Q: What surface of the target, a DUF2017 domain-containing protein from Longispora, does this minibinder cover?
Target: MTFRRKKGKIVANFRPEEIIAIRTILTEVTDLIDDGDRSDPVIGRLFPDIYRDDPVESAELRQYTEDDLKKTKIESVGIVLDTLAEHTTLTYEQADAWLRALNDARLALGIRLGIHDDFDLETEYHKAAGSRATYISLYSYLSYLQDTLIEPLS
Starting binder: GVEVIERMLRQAKKDLAGASPEVLRRFRMLLRVFEEHKNPKTFSDYLQLLLFVEVAIERIKKDAAQ

Co-folded model of the target and the binder:
């Protein structure tokens, strides 16, 4: 269930329920990026004003790069959706796209849940009721999946 | 880490030698953003910075090729 190098590629195996979960969250992320409102805190997290000390230059740089950033994020999700299979085989370039898309999904989900990597996710999971527990599980899974991708790409 | 981004910026500086004043202004703005944010607190923040710098360099190079 981990990403690993094999014959110049990066490979992983996925169960059907994992494939459904990944497709679902990434489709939602794509919809949000396409139609998202600046007032949505997820949009602020995925498109941060990196340059906050000078609001005029921040706005200029954001406007200068925003369409290209949006396009790149959507393209990365597209690569994941096109390559995801029970037996997934990726080029290094495709694996980079996976890393980016998984990061966006984690950040989006973290905002919706009010959590981040410093949380004790096992405790949060056991406290949670209903769909919140499912989404905390998904956040933990996506974090694990991203972590296993880092080493083969090093 | 951030060494990957530093390498990208050094290469971009070489690639943009002799570019127009407006192109060079945009590149200097990008360098200032990097200097202010080059110590990301999390891996997720690092990936956001990396993508931003990569996209910005690519756009600046496209404008330089005009």
């Amino acid at each position: 269930m981990t990403f690993r190098r094999k014959k110049g590629k990066i490979v992983a195996n996925f169960r059907p329920e994992e494939i459904i979960a990944i497709r679902t969250i990434l489709t939602e992320v794509t919809d949000l990026i396409d139609d998202g409102d600046r007032s949505d805190p997820v949009i602020g997290r995925l498109f941060p004003d990196i340059y906050r000390d000078d609001p005029v230059e921040s706005a200029e740089l954001r406007q200068y790069t925003e369409d290209d950033l949006k396009k790149t994020k959507i393209e990365s999700v597209g690569i994941v959706l096109d390559t995801l299979a029970e037996h997934t085989t990726l080029t290094y370039e495709q694996a980079d796209a996976w890393l980016r898309a998984l990061n966006d999904a984690r950040l989006a989900l973290g905002i919706r849940l009010g959590i981040h990597d410093d949380f004790d996710l096992e405790t949060e999971y056991h406290k949670a009721a209903g769909s919140r527990a499912t989404y905390i599980s998904l956040y933990s899974y996506l974090s694990y999946l991203q972590d296993t991708l880092i080493e083969p790409l090093s | 880490g951030v060494e990957v981004i530093e390498r990208m910026l050094r290469q971009a500086k070489k690639d943009l030698a002799g570019a127009s004043p407006e192109v060079l202004r945009r590149f200097r703005m990008l360098l200032r953003v990097f200097e202010e944010h080059k110590n990301p607190k999390t891996f997720s923040d690092y990936l956001q910075l990396l993508l931003f710098v990569e996209v910005a360099i690519e756009r600046i190079k496209k404008d330089a090729a005009q």

A: Mostly helices and a loop. The binder's second helix lies against the target's Ile50, Tyr51 and acidic Glu57 and Glu60. Its third runs from the target's Tyr64 and Asp68 across Leu69 to Leu99 and Asn103. All structures and binding effects here are computed, not measured, and may be mistaken.

Q: Each mutant is compared with the reference, the best binder so far. Does Val55Arg, in the third helix, leave less predicted affinity?

A: Yes, far less. Valine rests against the target's Asp68 and Leu69, while the mutant finds no reliable placement. A long, charged side chain probably suits this spot poorly, even beside an aspartate.

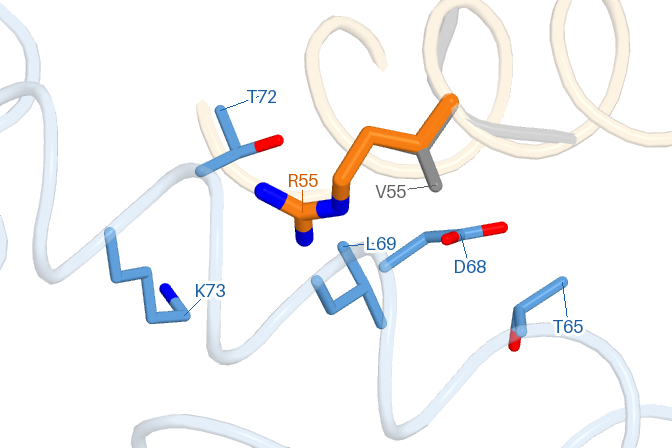
Val55Arg laid onto the earlier pose near target Asp68 and Leu69, with the old side chain gray, the new orange and target residues blue. Throughout, dashed lines are the polar contacts of just the one model drawn; only those that persist from model to model count as bonds in the text.

Q: Up, down or flat: how does Leu51Tyr affect predicted binding?

A: Flat. Leucine touches the target's Leu69, Thr72, Lys73 and Arg100. Tyrosine keeps only Arg100, though binder Val55 picks up Thr72, which may compensate.

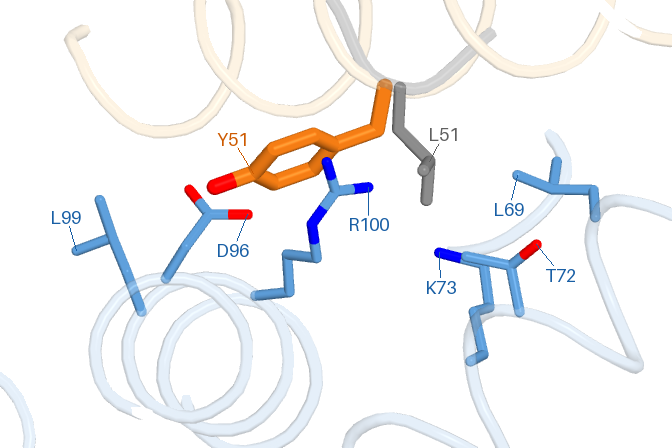
Leu51Tyr with target Leu69, Thr72, Lys73 and Arg100.

Q: Do Glu54Met and Arg59Leu together enhance modelled binding?

A: No, it is about unaltered, but the binder sits differently. Salt bridges to the target's Arg100 and Asp68 disappear; methionine meets its Glu18 and leucine grazes its Leu121. That says little about either substitution at the original site.

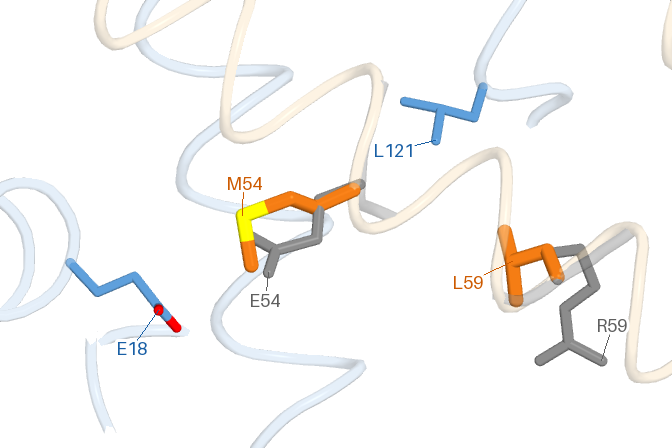
Glu54Met and Arg59Leu near target Glu18 and Leu121, with the old binder laid onto the new pose.

Q: Does Asp45Tyr improve the fit?

A: No, predicted binding is essentially unchanged. A salt bridge with the target's Arg45 gives way to packing against the same residue, apparently an even trade.

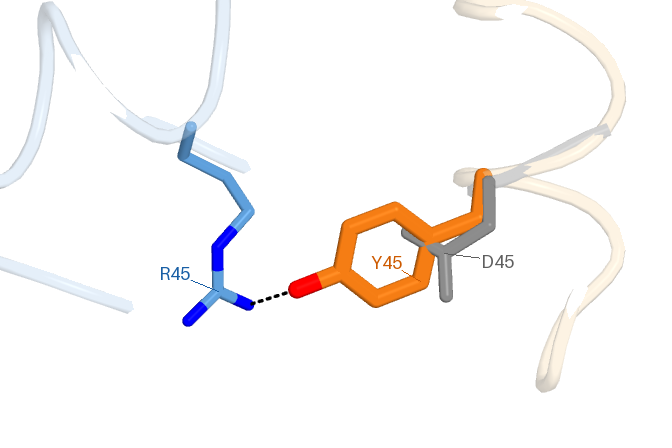
Asp45Tyr with target Arg45.

Q: Assume Leu50Lys is introduced. Is binding predicted to drop?

A: No, it is predicted to rise, and this mutant becomes the reference. Neither side chain holds a lasting contact with the target. Binder Met29 and Glu36 newly touch the target's Glu60 and Asp53, but the contacts offer no clear explanation.

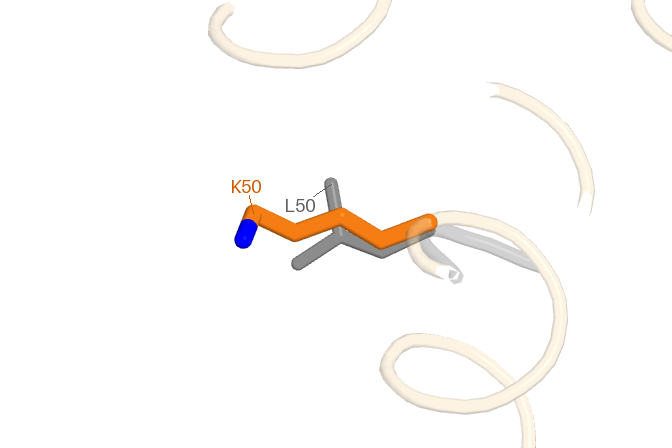
Leu50Lys, with no target residue near enough to draw.

Q: Could Glu36Gln with Leu51Pro boost affinity?

A: No, the prediction falls sharply. Glutamine still touches the target's Tyr51, while proline keeps Arg100 but loses Leu69 and Thr72. Tyrosine lost those harmlessly, so proline distorting the third helix is a likelier cause, though the substitutions are not separated.

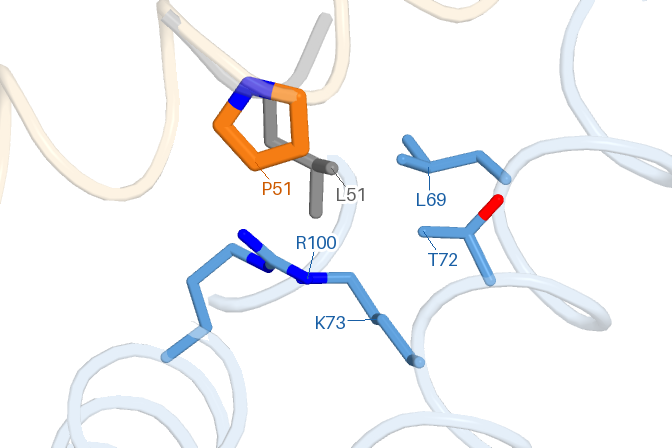
Leu51Pro with target Leu69, Thr72, Lys73 and Arg100.

Q: Does the mutant with Arg26Gln and Asp63Gly retain less affinity?

A: Yes, it is predicted to retain less. Arginine pairs with the target's Glu60 and lies against Tyr64, to which the aspartate hydrogen-bonds. Glutamine only brushes Leu61, and glycine makes no stable contact. Both substitutions give up Tyr64, and either could be responsible.

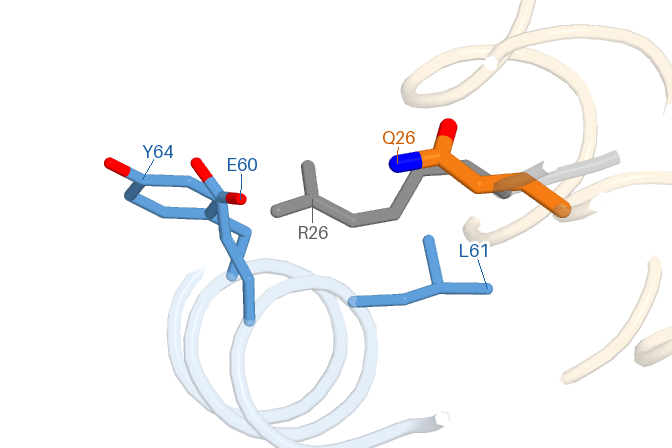
Arg26Gln with target Glu60, Leu61 and Tyr64.

Q: Up, down or flat for Arg26Tyr with Val33Phe, both in the second helix?

A: Up, in the predictions, and both join Lys50 in the reference. Tyrosine keeps the contact with the target's Tyr64 and replaces the Glu60 salt bridge with a hydrogen bond. Phenylalanine keeps the target's Ile50 and trades Tyr51 and Leu61 for Pro48, while binder Met29 and Arg32 add contacts to that loop. The rings may seat the helix better, but the credit cannot be divided.

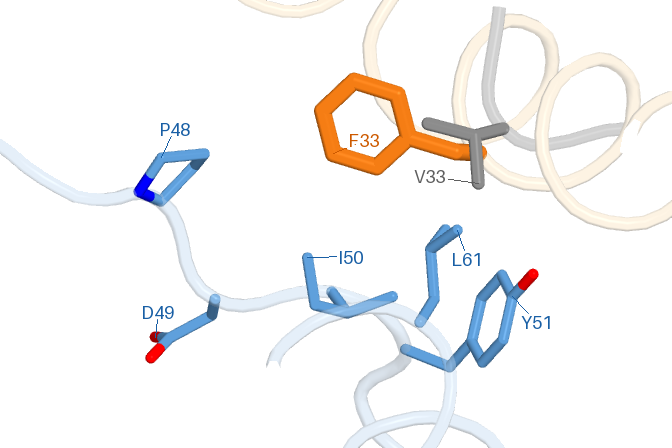
Val33Phe with target Pro48, Ile50, Tyr51 and Leu61.

Q: Does Tyr26Trp enhance binding?

A: No, predicted binding is about the same. Tryptophan loses the hydrogen bond to the target's Glu60 but lies against Glu60, Leu61 and Tyr64. The broader ring may make up the difference.

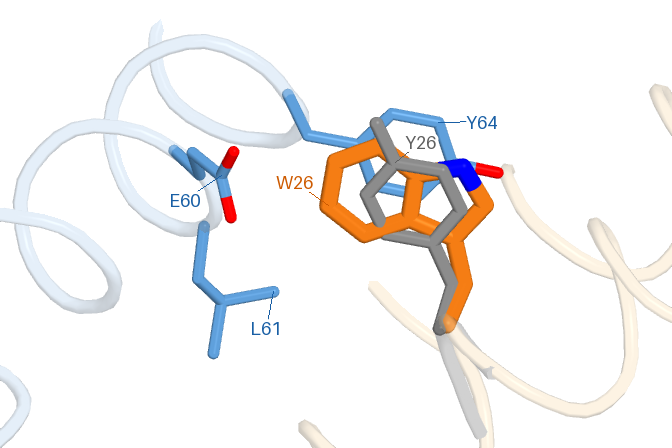
Tyr26Trp with target Glu60, Leu61 and Tyr64.

Q: Does Leu51Val improve complementarity?

A: No, modelled binding barely moves. Valine keeps the target's Arg100 and loses Leu69 and Lys73, while binder Phe52 takes up Leu69. As with tyrosine, neighbours seem to cover the loss.

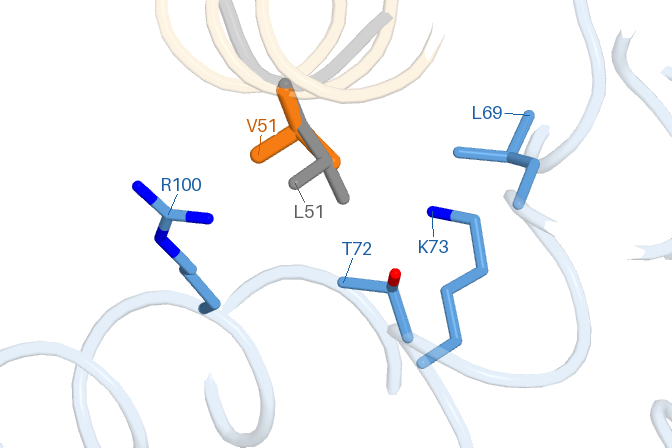
Leu51Val with target Leu69, Lys73 and Arg100.

Q: Suppose the substitution is Phe52Val. Is binding predicted to drop?

A: Yes. Phenylalanine spans the target's Pro48, Ile50, Leu61 and Thr65, whereas valine reaches only Leu69. This largely nonpolar patch between loop and helix seems to need a big side chain.

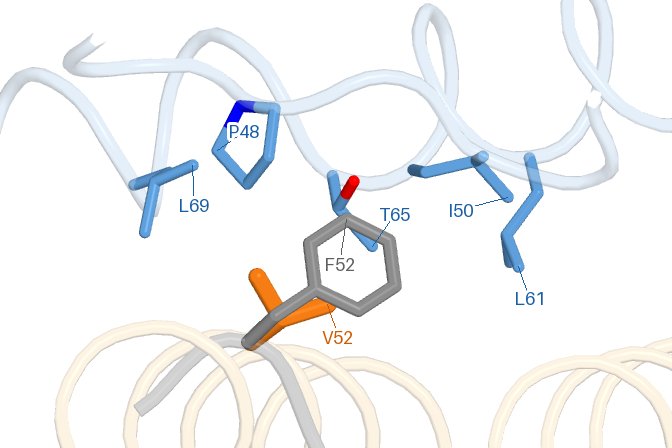
Phe52Val with target Pro48, Ile50, Leu61, Thr65 and Leu69.

Q: Could Arg25Lys with Phe33Leu strengthen binding?

A: No, they likely weaken it. Lysine keeps the salt bridge to the target's Glu60 but not Glu57. Leucine returns to the original valine's partners, losing the target's Pro48, and binder Met29, Arg32 and Glu36 lose polar links to the loop. The ring may support those links, though two things change here.

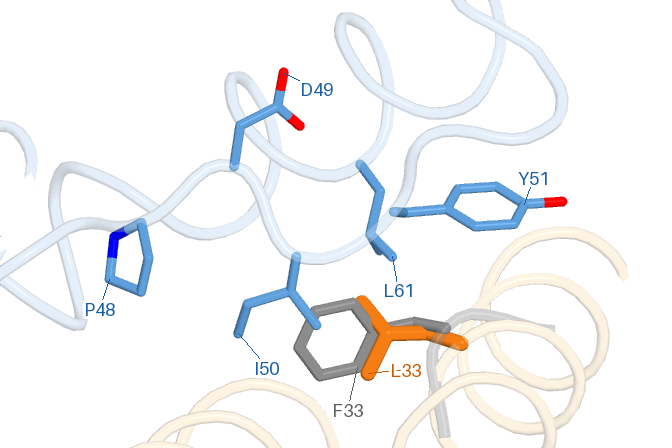
Phe33Leu with target Pro48, Ile50, Tyr51 and Leu61.

Q: Does Arg25Asn leave less affinity than the reference has?

A: No, about the same is predicted. Salt bridges to the target's Glu57 and Glu60 both go, but binder Arg28 now pairs with Glu57. Arg25 looks replaceable, which points toward Phe33Leu as the cause of the previous loss.

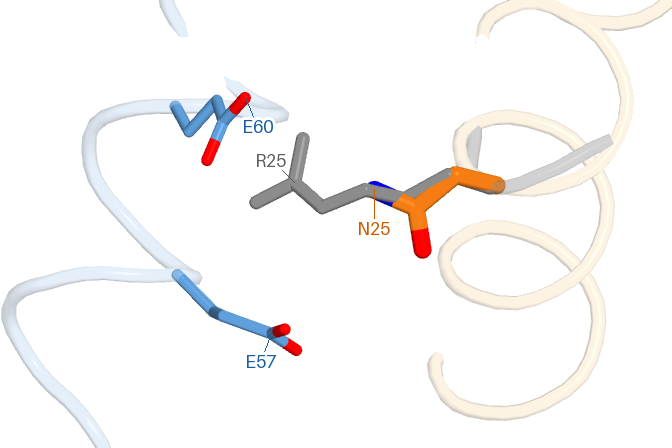
Arg25Asn with target Glu57 and Glu60.

Q: Up, down or flat for Arg25Phe with Tyr26Glu?

A: Far down, as computed. Phenylalanine forms no salt bridges and just skims the target's Ser58. Glutamate touches Leu61, abandoning Glu60 and Tyr64. Losing the ring and adding negative charge near the target's glutamates plausibly hurts, though phenylalanine may contribute.

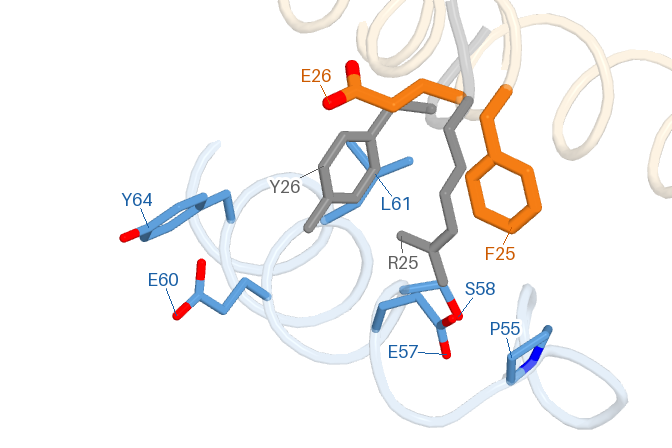
Arg25Phe and Tyr26Glu with target Glu57, Ser58, Glu60, Leu61 and Tyr64.

Q: Does Arg59Tyr enhance binding?

A: No, it greatly reduces predicted binding. Tyrosine still touches the target's Tyr64 and Asp68, but the Asp68 salt bridge goes. Binder Asp63 also stops packing against Tyr64, and Glu36 and His37 lose hydrogen bonds to the target's loop. The rigid ring may disturb how the binder sits.

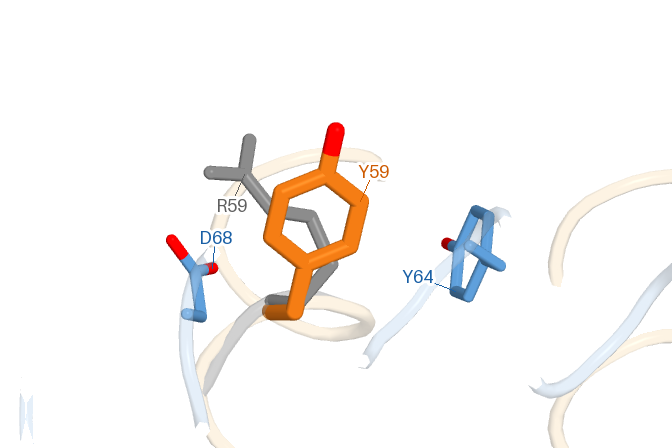
Arg59Tyr with target Tyr64 and Asp68.

Q: Do Leu47Gln and Ile60Phe improve the fit?

A: No, modelled binding worsens. Position 47 still meets the target's Leu99 and Asn103, and position 60 its Tyr64, so the partners alone do not explain it. A polar amide against Leu99, or a ring crowding binder Asp63 away from Tyr64, could be the cost.

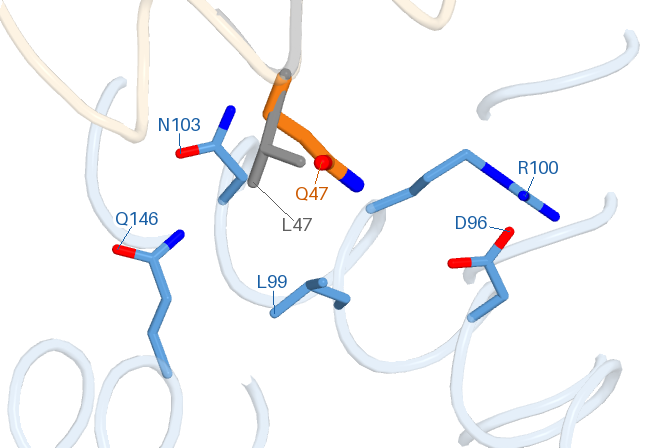
Leu47Gln with target Leu99, Arg100 and Asn103.

Q: With Val4Ala and Phe43Ile, is binding predicted to drop?

A: No, it is predicted to stay level. Position 4, in the first helix, is clear of the target either way. Isoleucine at 43 keeps the target's Ile150 and loses Leu99, so a smaller nonpolar group appears sufficient.

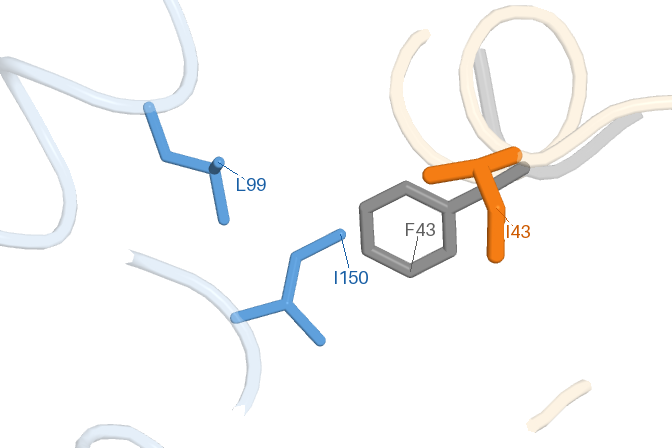
Phe43Ile with target Leu99 and Ile150.

Q: Could Leu47Met with Val55Arg boost affinity?

A: No, they likely reduce it. Methionine keeps the target's Leu99 and Asn103 and adds Arg100. Arginine touches Leu69 and Thr72 but loses valine's contact with Asp68, forming no salt bridge. Its earlier showing alone makes it the main suspect.

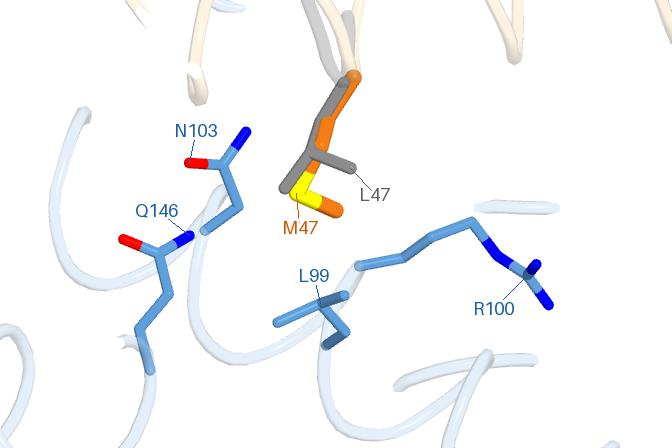
Leu47Met with target Leu99, Arg100 and Asn103.

Q: Does Arg59Val retain less affinity?

A: No, the prediction is about equal. Valine touches the target's Tyr64 and Asp68, and binder Lys62 takes over the Asp68 salt bridge. Tyrosine shows no such handover, perhaps because of its bulk.

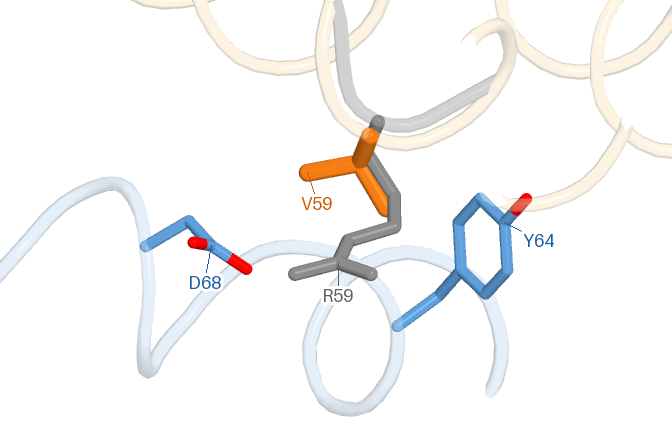
Arg59Val with target Tyr64 and Asp68.

Q: Which design comes out best overall?

A: The reference carrying Arg26Tyr, Val33Phe and Leu50Lys. It is predicted to bind far better than the start, with a confidently modelled interface.
Final binder: GVEVIERMLRQAKKDLAGASPEVLRYFRMLLRFFEEHKNPKTFSDYLQLKLFVEVAIERIKKDAAQ

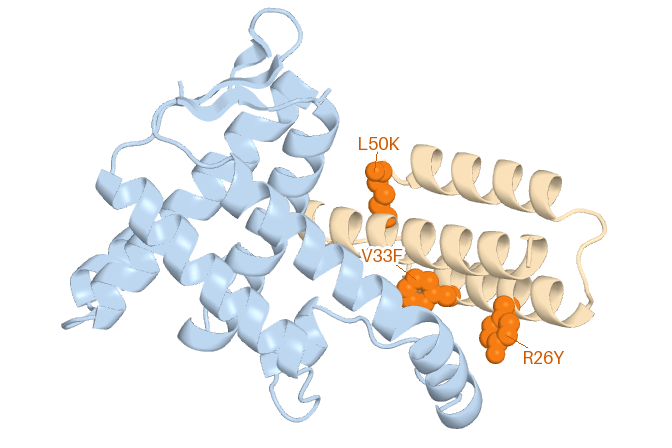
The final complex, target pale blue and binder pale orange, with side chains that differ from the start as orange spheres.

Q: What does this target want from a binder?

A: The predictions favor large nonpolar groups against the target's Pro48 and Ile50, supplied by binder Phe52 and probably Phe33, and tyrosine or tryptophan at binder position 26 against its Glu60 and Tyr64. They favor compact Val55 over the target's Leu69, and a positive charge from binder position 59 or 62 for its Asp68. Lys50 is preferred to leucine, for unclear reasons. Binder Ser44 and Gln48 hydrogen-bond to the target but are never varied, while positions 25, 43, 45 and 51 tolerate some change.

The predictions argue against arginine at binder position 55, tyrosine at 59 and shrinking 52 to valine. With less certainty, since these come in pairs, they disfavor proline at 51, glutamate or glutamine at 26, leucine at 33, glycine at 63, and glutamine at 47 with phenylalanine at 60.